Engineer: What is the target?

Analyst: An EthD domain-containing protein from Hypocreales, possibly just one domain of it.

Engineer: The binder is a nanobody, numbered sequentially along its chain, as is the target.

Target: MSYVVTVLYPHREGATFDHKYYLDKHMPLVDRHWKPAGLQKWEIVDFDFSADGKAPQFSVAAVLTWKDEESSKAALAGPGGAEIVGDIVKFSSEQPIIIAGRLAATG

Starting nanobody: QVQLQESGGGLVQAGGSLRLSCAVSGSISSILLTGWYRQAPGKQREFVASIFSGGSTVYRDSVKGRFTISRDNAKNTVYLQMNSLKPEDTAVYYCNALALAYSPGDGGGNYWGQGTQVTVSS

The predicted pose of the binder on its target:
């Protein structure tokens, strides 16, 4: 059963996110370690709208689709996990929120 | 920003048991997982077991069924219960934590203890 890990970077006054580094350096690092370990795809969302008229609560999301829950957790526990998590300070001033669950449906 | 202190290593005969402890302090709320690696002389460090902050566990295949990782949240301590020990389990065991980094230069969020020797005699 596919397992989806969503990484949300908070939007706060003064927060920074280096989109160029993220796409040019960080995501290739993710590919190198995690595609062989069962990561099937990743999708990046740049939020620019909130229905309440305020700034979105998050600036960026990474949506990571894994083969299964076991693969996703083993990959984070492996040596690639430390390298990838440690790279976050190079592109984000904010500590992300990470939530995950099974892929329940598609349309 | 995270400090790890291991204890519980020692000498034990094959078939015996040991329990390793890793006391965790510092920026604990940022920790994603805590676990154990080991390194025998002349070999590369290898993964043993990890526990996520939410309680899920991951084990190296060769230790599944013999080793159990657990966490006491009141004491901020992670344990590795090692049963049915074999001479090939002889190694220095290192506690490891992976945390989200809070500040520049904190080592990328990957923290290590000093290690504790486990020796299994035949």
């Amino acid at each position: 059963m596919s397992y989806v890990v969503t990484v949300l970077y908070p939007h706060r006054e003064g927060a920074t996110f280096d989109h160029k580094y993220y796409l040019d350096k960080h995501m290739p690092l993710v590919d190198r370690h995690w595609k062989p370990a069962g990561l099937q795809k990743w999708e990046i969302v740049d939020f620019d709208f909130s229905a309440d008229g305020k700034a979105p609560q998050f600036s960026v999301a990474a949506v990571l689709t894994w083969k299964d829950e076991e693969s996703s957790k083993a990959a984070l526990a492996g040596p690639g996990g430390a390298e990838i998590v440690g790279d976050i300070v190079k592109f984000s001033s904010e500590q992300p929120i990470i939530i995950a669950g099974r892929l329940a449906a598609t349309g | 920003q995270v400090q790890l202190q291991e204890s519980g290593g020692g000498l034990v005969q094959a078939g015996g048991s040991l329990r390793l402890s890793c006391a965790v302090s510092g920026s604990i709320s940022s920790i994603l997982l805590t676990g154990w690696y080991r390194q025998a002389p002349g070999k590369q460090r290898e993964f043993v077991a990890s526990i996520f902050s939410g309680g899920s566990t991951v084990y190296r295949d060769s230790v599944k069924g013999r080793f159990t990782i657990s966490r006491d949240n009141a004491k901020n301590t992670v344990y590795l219960q090692m049963n049915s020990l074999k001479p090939e389990d002889t190694a220095v065991y290192y506690c490891n934590a992976l945390a989200l980094a809070y500040s520049p230069g904190d080592g990328g969020g990957n923290y290590w203890g000093q290690g504790t020797q486990v020796t299994v005699s035949s």

Where is the site?

Analyst: On a helical stretch and a neighboring strand. The nanobody's CDR2 lies by target K73, CDR1 by L76 and V85, and CDR3 by A82, V85 and Q95. All structures and outcomes here are computed predictions, with no lab measurement behind them.

Engineer: In CDR2, S56 packs against target K73 and hydrogen-bonds to it. How does S56F change affinity?

Analyst: It is predicted to lower it. The variant has no reliable pose, so the cause is uncertain, though phenylalanine cannot make serine's hydrogen bond.

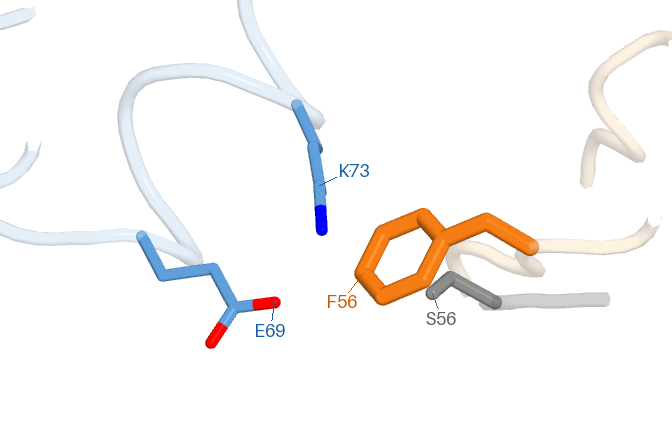
S56F near target E69 and K73, with the old side chain gray, the new one orange and target residues blue. These views use one predicted model apiece and draw its polar contacts as dashes; a bond that most other predictions lack is treated as absent in the text.

Engineer: V58, also in CDR2, rests on target K73 and A74. Is the V58L variant worse at binding than the best design so far?

Analyst: No, they are comparable in the prediction. Leucine keeps only A74, while the binder loses its F47 contact with A77 and its S56 hydrogen bond to K73. We keep valine.

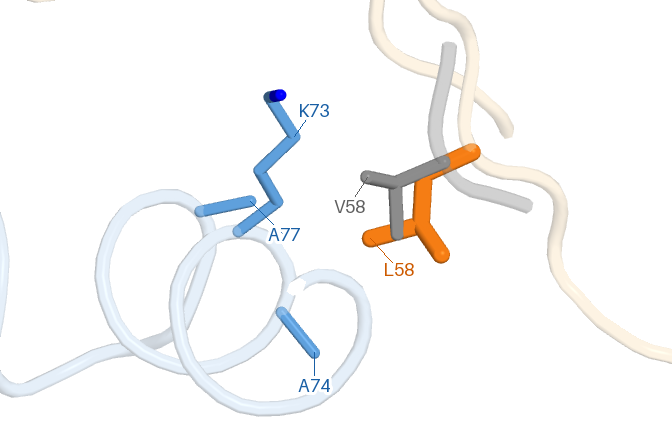
V58L with target K73, A74 and A77.

Engineer: A101 in CDR3 grazes target V89. Can A101T be regarded as beneficial?

Analyst: No, it is predicted to be detrimental. No dependable pose emerges, so contacts offer no explanation.

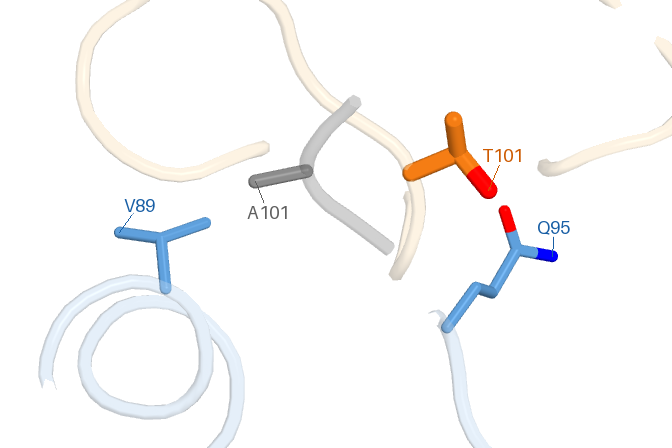
A101T laid onto the earlier design's pose, with target V89 and Q95.

Engineer: S30 in CDR1 just brushes target Q95. With S30N, does the binder become less sticky?

Analyst: Yes, less sticky, by prediction. Its placement is again uncertain, and the reason is unclear.

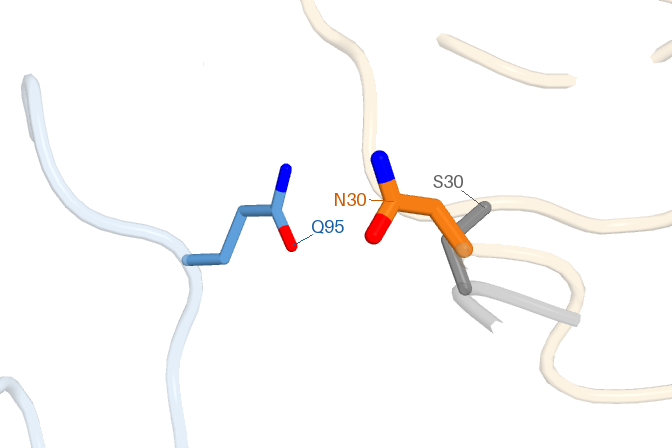
S30N beside target Q95.

Engineer: L100 in CDR3 packs against Q95 and P96 on the target's strand. What does L100Y do to affinity?

Analyst: It probably lowers it, and the predicted pose is unreliable. A larger, rigid ring with a hydroxyl may fit this surface less well than leucine.

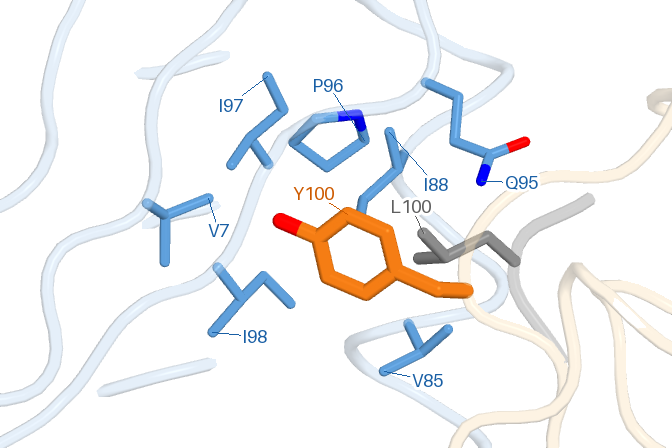
L100Y laid onto the earlier design's pose, with target residues including V85, I88, Q95, P96 and I98.

Engineer: G54 in CDR2 has no steady contact with the target. Does the G54D variant bind worse than the best design so far?

Analyst: No, it is predicted to bind better. Aspartate forms a salt bridge with target K73, and pairing that positive charge likely explains the gain. D54 carries forward.

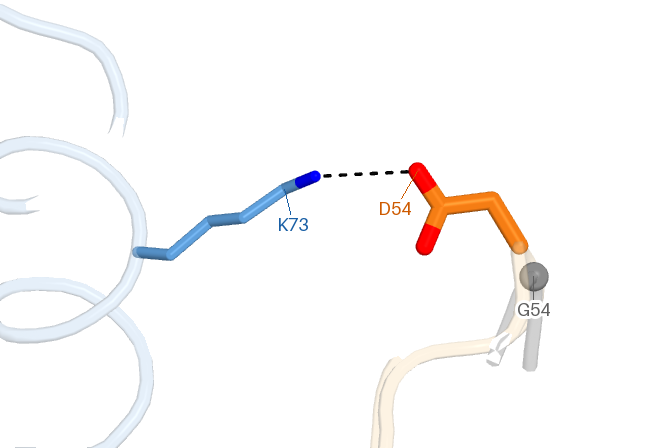
G54D beside target K73.

Engineer: S56 still hydrogen-bonds to target K73, and G108 in CDR3 lightly touches A82 and G86. Are S56F and G108S together beneficial?

Analyst: Yes, in the prediction, and both are kept. F56 packs against target E69, E70 and K73, while S108 makes a backbone-to-backbone hydrogen bond with G86. This variant cannot divide the credit. Since S56F alone fared worse, D54 or S108 may supply support that the ring needs.

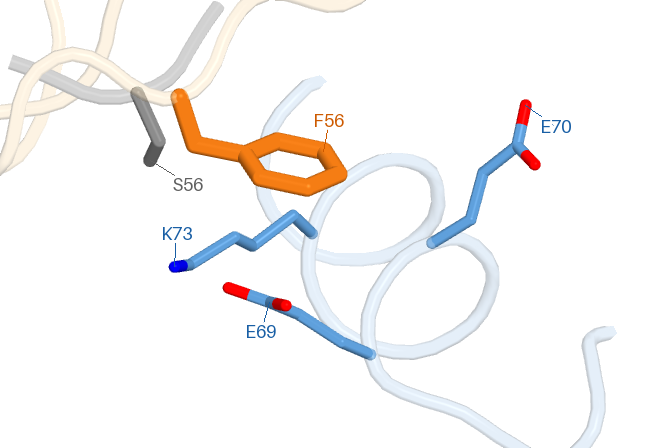
S56F with target E69, E70 and K73.

Engineer: S108 now has that backbone bond to target G86. Does S108F make the binder less sticky?

Analyst: Yes, it is expected to. The ring reaches target V85, I88, Q95 and P96, but the pose shifts. Despite new contacts elsewhere, the G86 bond disappears, F56 leaves E69, L98 leaves A82 and L100 leaves Q95. Accommodating the ring seems to cost more than it brings.

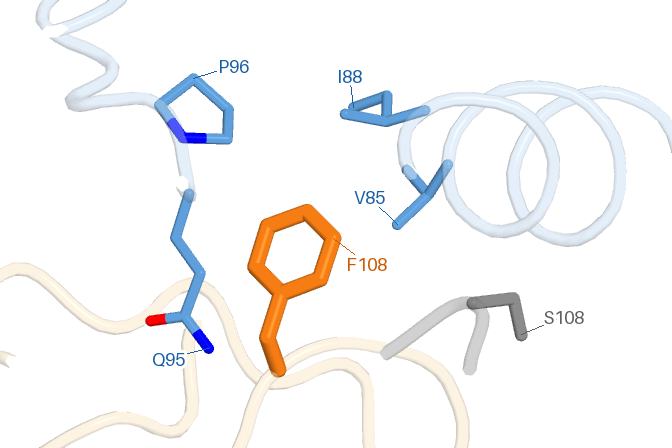
S108F with target V85, I88, Q95 and P96, the old binder laid onto the new pose.

Engineer: F56 lies against target E69, E70 and K73. How does F56A change affinity?

Analyst: It lowers predicted affinity. Alanine reaches only K73, and the binder's S108 loses its bond to G86, although L32 gains contact with V85. This suggests the ring now earns its place, probably by covering the carbon portions of those charged side chains.

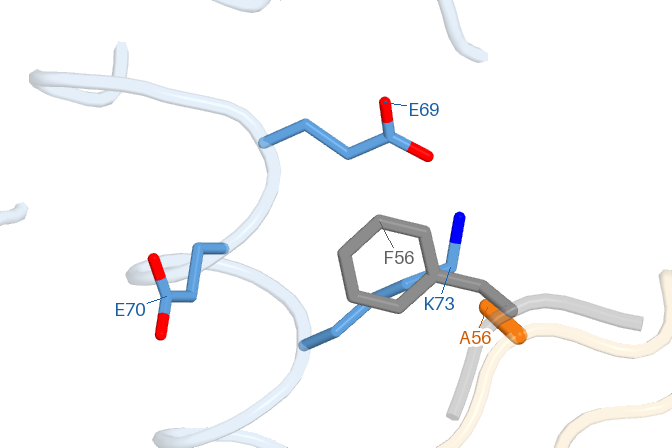
F56A with target E69, E70 and K73.

Engineer: In CDR3, L98 packs against target L76, A82 and V85, and L100 against Q95 and I98. Is the variant with L98E and L100Y worse than the best design so far?

Analyst: Yes, it is modelled as worse. E98 only skims leucine's former partners, and Y100 sits on P96 and I98. A carboxylate probably suits that nonpolar patch poorly, but L100Y was unfavorable alone earlier, so either could be responsible.

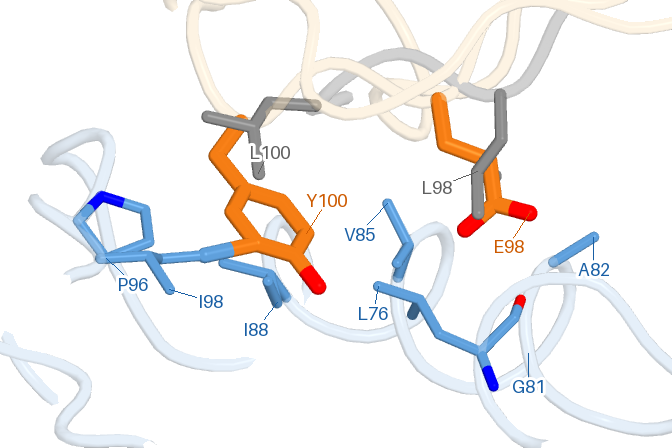
L98E and L100Y with target residues including L76, A82, V85, P96 and I98.

Engineer: Also in CDR3, A99 grazes target V85, and A101 now lacks a steady contact. Is combining A99K and A101P beneficial?

Analyst: No, the pair is predicted to be detrimental. K99 finds no steady partner and P101 only brushes Q95. The pose moves, and framework Y37 loses its hydrogen bond to the backbone of target A77, though the binder's S50 gains one. Either substitution might drive the shift.

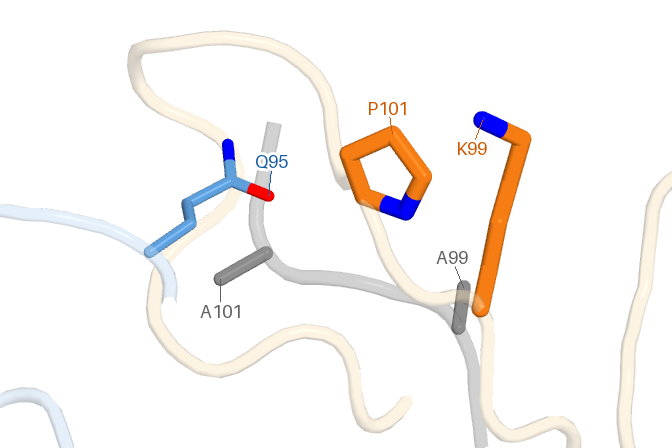
A101P and A99K near target Q95, the old binder laid onto the new pose.

Engineer: S30 brushes target Q95, and F56 covers E69, E70 and K73. With S30N and F56D, does the binder become less sticky?

Analyst: Yes, according to the prediction. N30 hydrogen-bonds to Q95 and D56 forms a salt bridge with K73, but D56 also sits near the negative E69. Repulsion and lost ring packing may outweigh the new bonds, though S30N also fared worse alone and may share the blame.

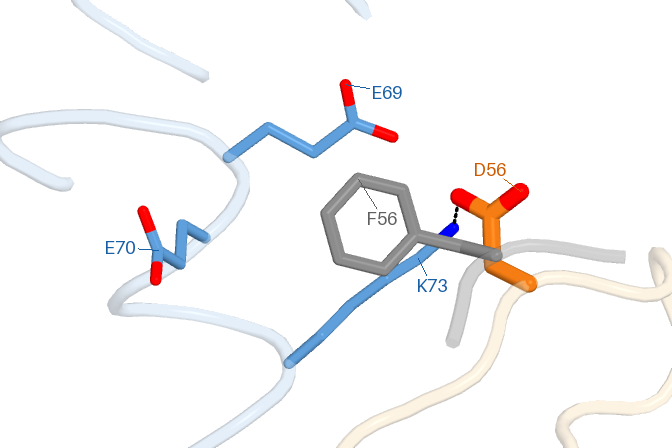
F56D with target E69, E70 and K73.

Engineer: Y102 in CDR3 now makes only faint contact with target Q95. How does Y102W affect affinity?

Analyst: It probably leaves it about unchanged. Tryptophan spreads over target I88, V89, E94, Q95 and P96, yet the broader contact brings no clear predicted gain. Tyrosine stays.

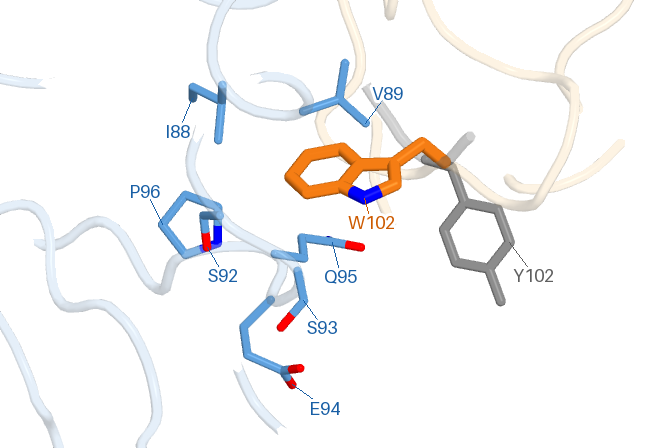
Y102W with target residues including I88, V89, E94, Q95 and P96.

Engineer: A99 grazes target V85. Is the A99F variant a worse binder than the best design so far?

Analyst: Yes, it is predicted to be worse. The ring still hardly meets V85, and the binder's S108 loses its bond to G86. Bulk here may disturb the loop without adding useful packing.

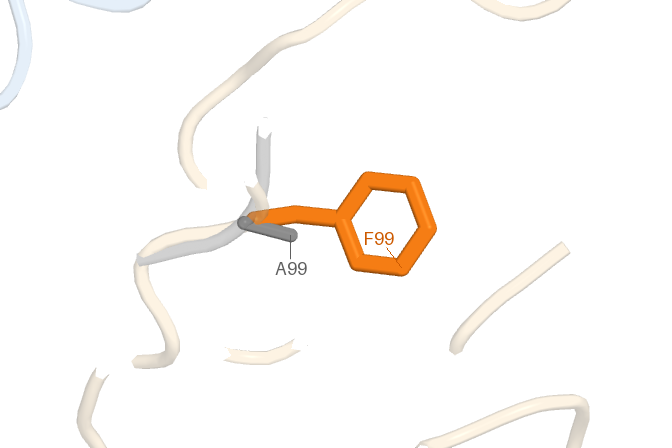
A99F, with no target residue close enough to be drawn.

Engineer: A101 has no steady target contact. Can A101P alone be regarded as beneficial?

Analyst: Yes, it is predicted to help, and it carries forward. Proline packs against target V89, and neighboring L100 gains a backbone hydrogen bond to Q95. Its ring restricts the backbone and may hold CDR3 against the strand, as threonine would not. This also points to A99K as the liability in the earlier pair.

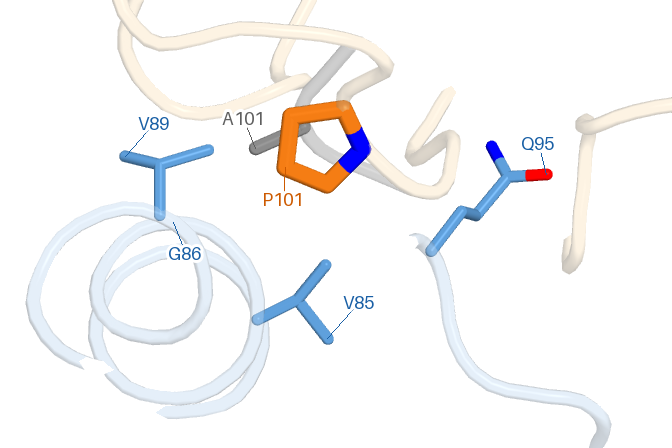
A101P with target V85, G86, V89 and Q95.

Engineer: V58 still rests on target K73 and A74. In this background, does V58L make the binder less sticky?

Analyst: No, it becomes stickier in the prediction, so L58 is kept. Leucine now holds both K73 and A74, although F47 again loses A77. The contacts do not really explain the gain, but D54 and F56 may have made a better setting for the longer side chain.

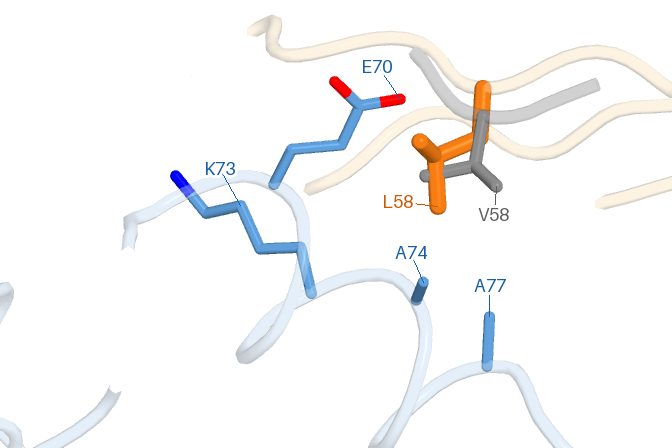
V58L with target E70, K73, A74 and A77.

Engineer: S108 bonds to target G86, backbone to backbone. How does S108L change affinity?

Analyst: Predicted affinity stays about the same. Leucine packs against G86 in place of the hydrogen bond, and the binder's L100 loses contact with I98. That bond appears replaceable, but with no gain, serine stays.

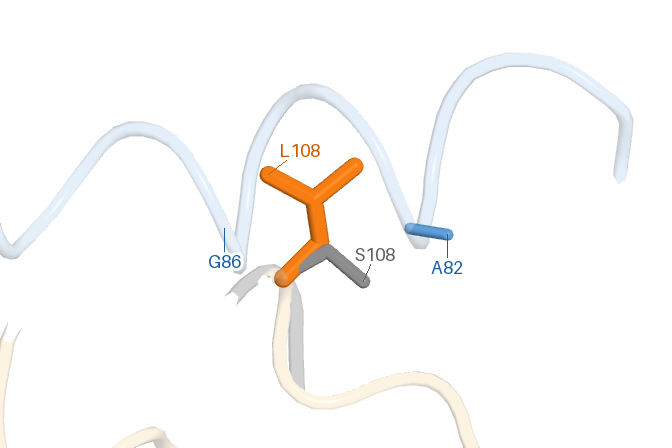
S108L with target A82 and G86.

Engineer: Which design is best overall?

Analyst: The one carrying G54D, S56F, V58L, A101P and G108S. It is predicted to bind far better than the start, with a confidently modelled interface.

Final nanobody: QVQLQESGGGLVQAGGSLRLSCAVSGSISSILLTGWYRQAPGKQREFVASIFSDGFTLYRDSVKGRFTISRDNAKNTVYLQMNSLKPEDTAVYYCNALALPYSPGDGSGNYWGQGTQVTVSS

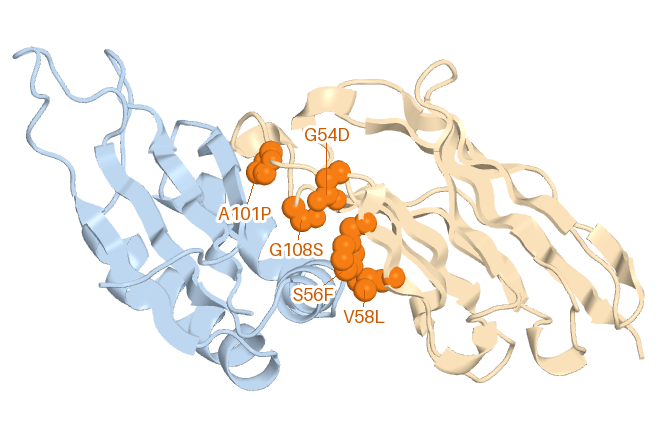
The whole final complex, with the target pale blue, the binder pale orange and side chains that differ from the start as orange spheres.

Engineer: So what does this target want from a binder?

Analyst: Around target K73, the predictions favor an acid at binder position 54 for the salt bridge, with nonpolar packing from F52, F56 and L58. The last two look good only once other substitutions are present.

Target L76, A77, A82 and V85 form a nonpolar patch met by binder L32, L33 and L98, with Y37 bonding to A77's backbone. Of those, only L98 is varied, so the others' roles are inferred from contacts. In CDR3, the predictions favor leucine at 100 and proline at 101, which pack against the target's strand and V89 respectively and make backbone bonds to Q95. Position 102 accepts tyrosine or tryptophan, and 108 serine or leucine.

They disfavor large side chains at 99, tyrosine at 100, threonine at 101, phenylalanine at 108, asparagine at 30 and shrinking F56 to alanine. Acids at 56 and 98 also look unpromising, though each appears only alongside another substitution. Extra contacts alone do not ensure better predicted binding, especially when they displace established ones.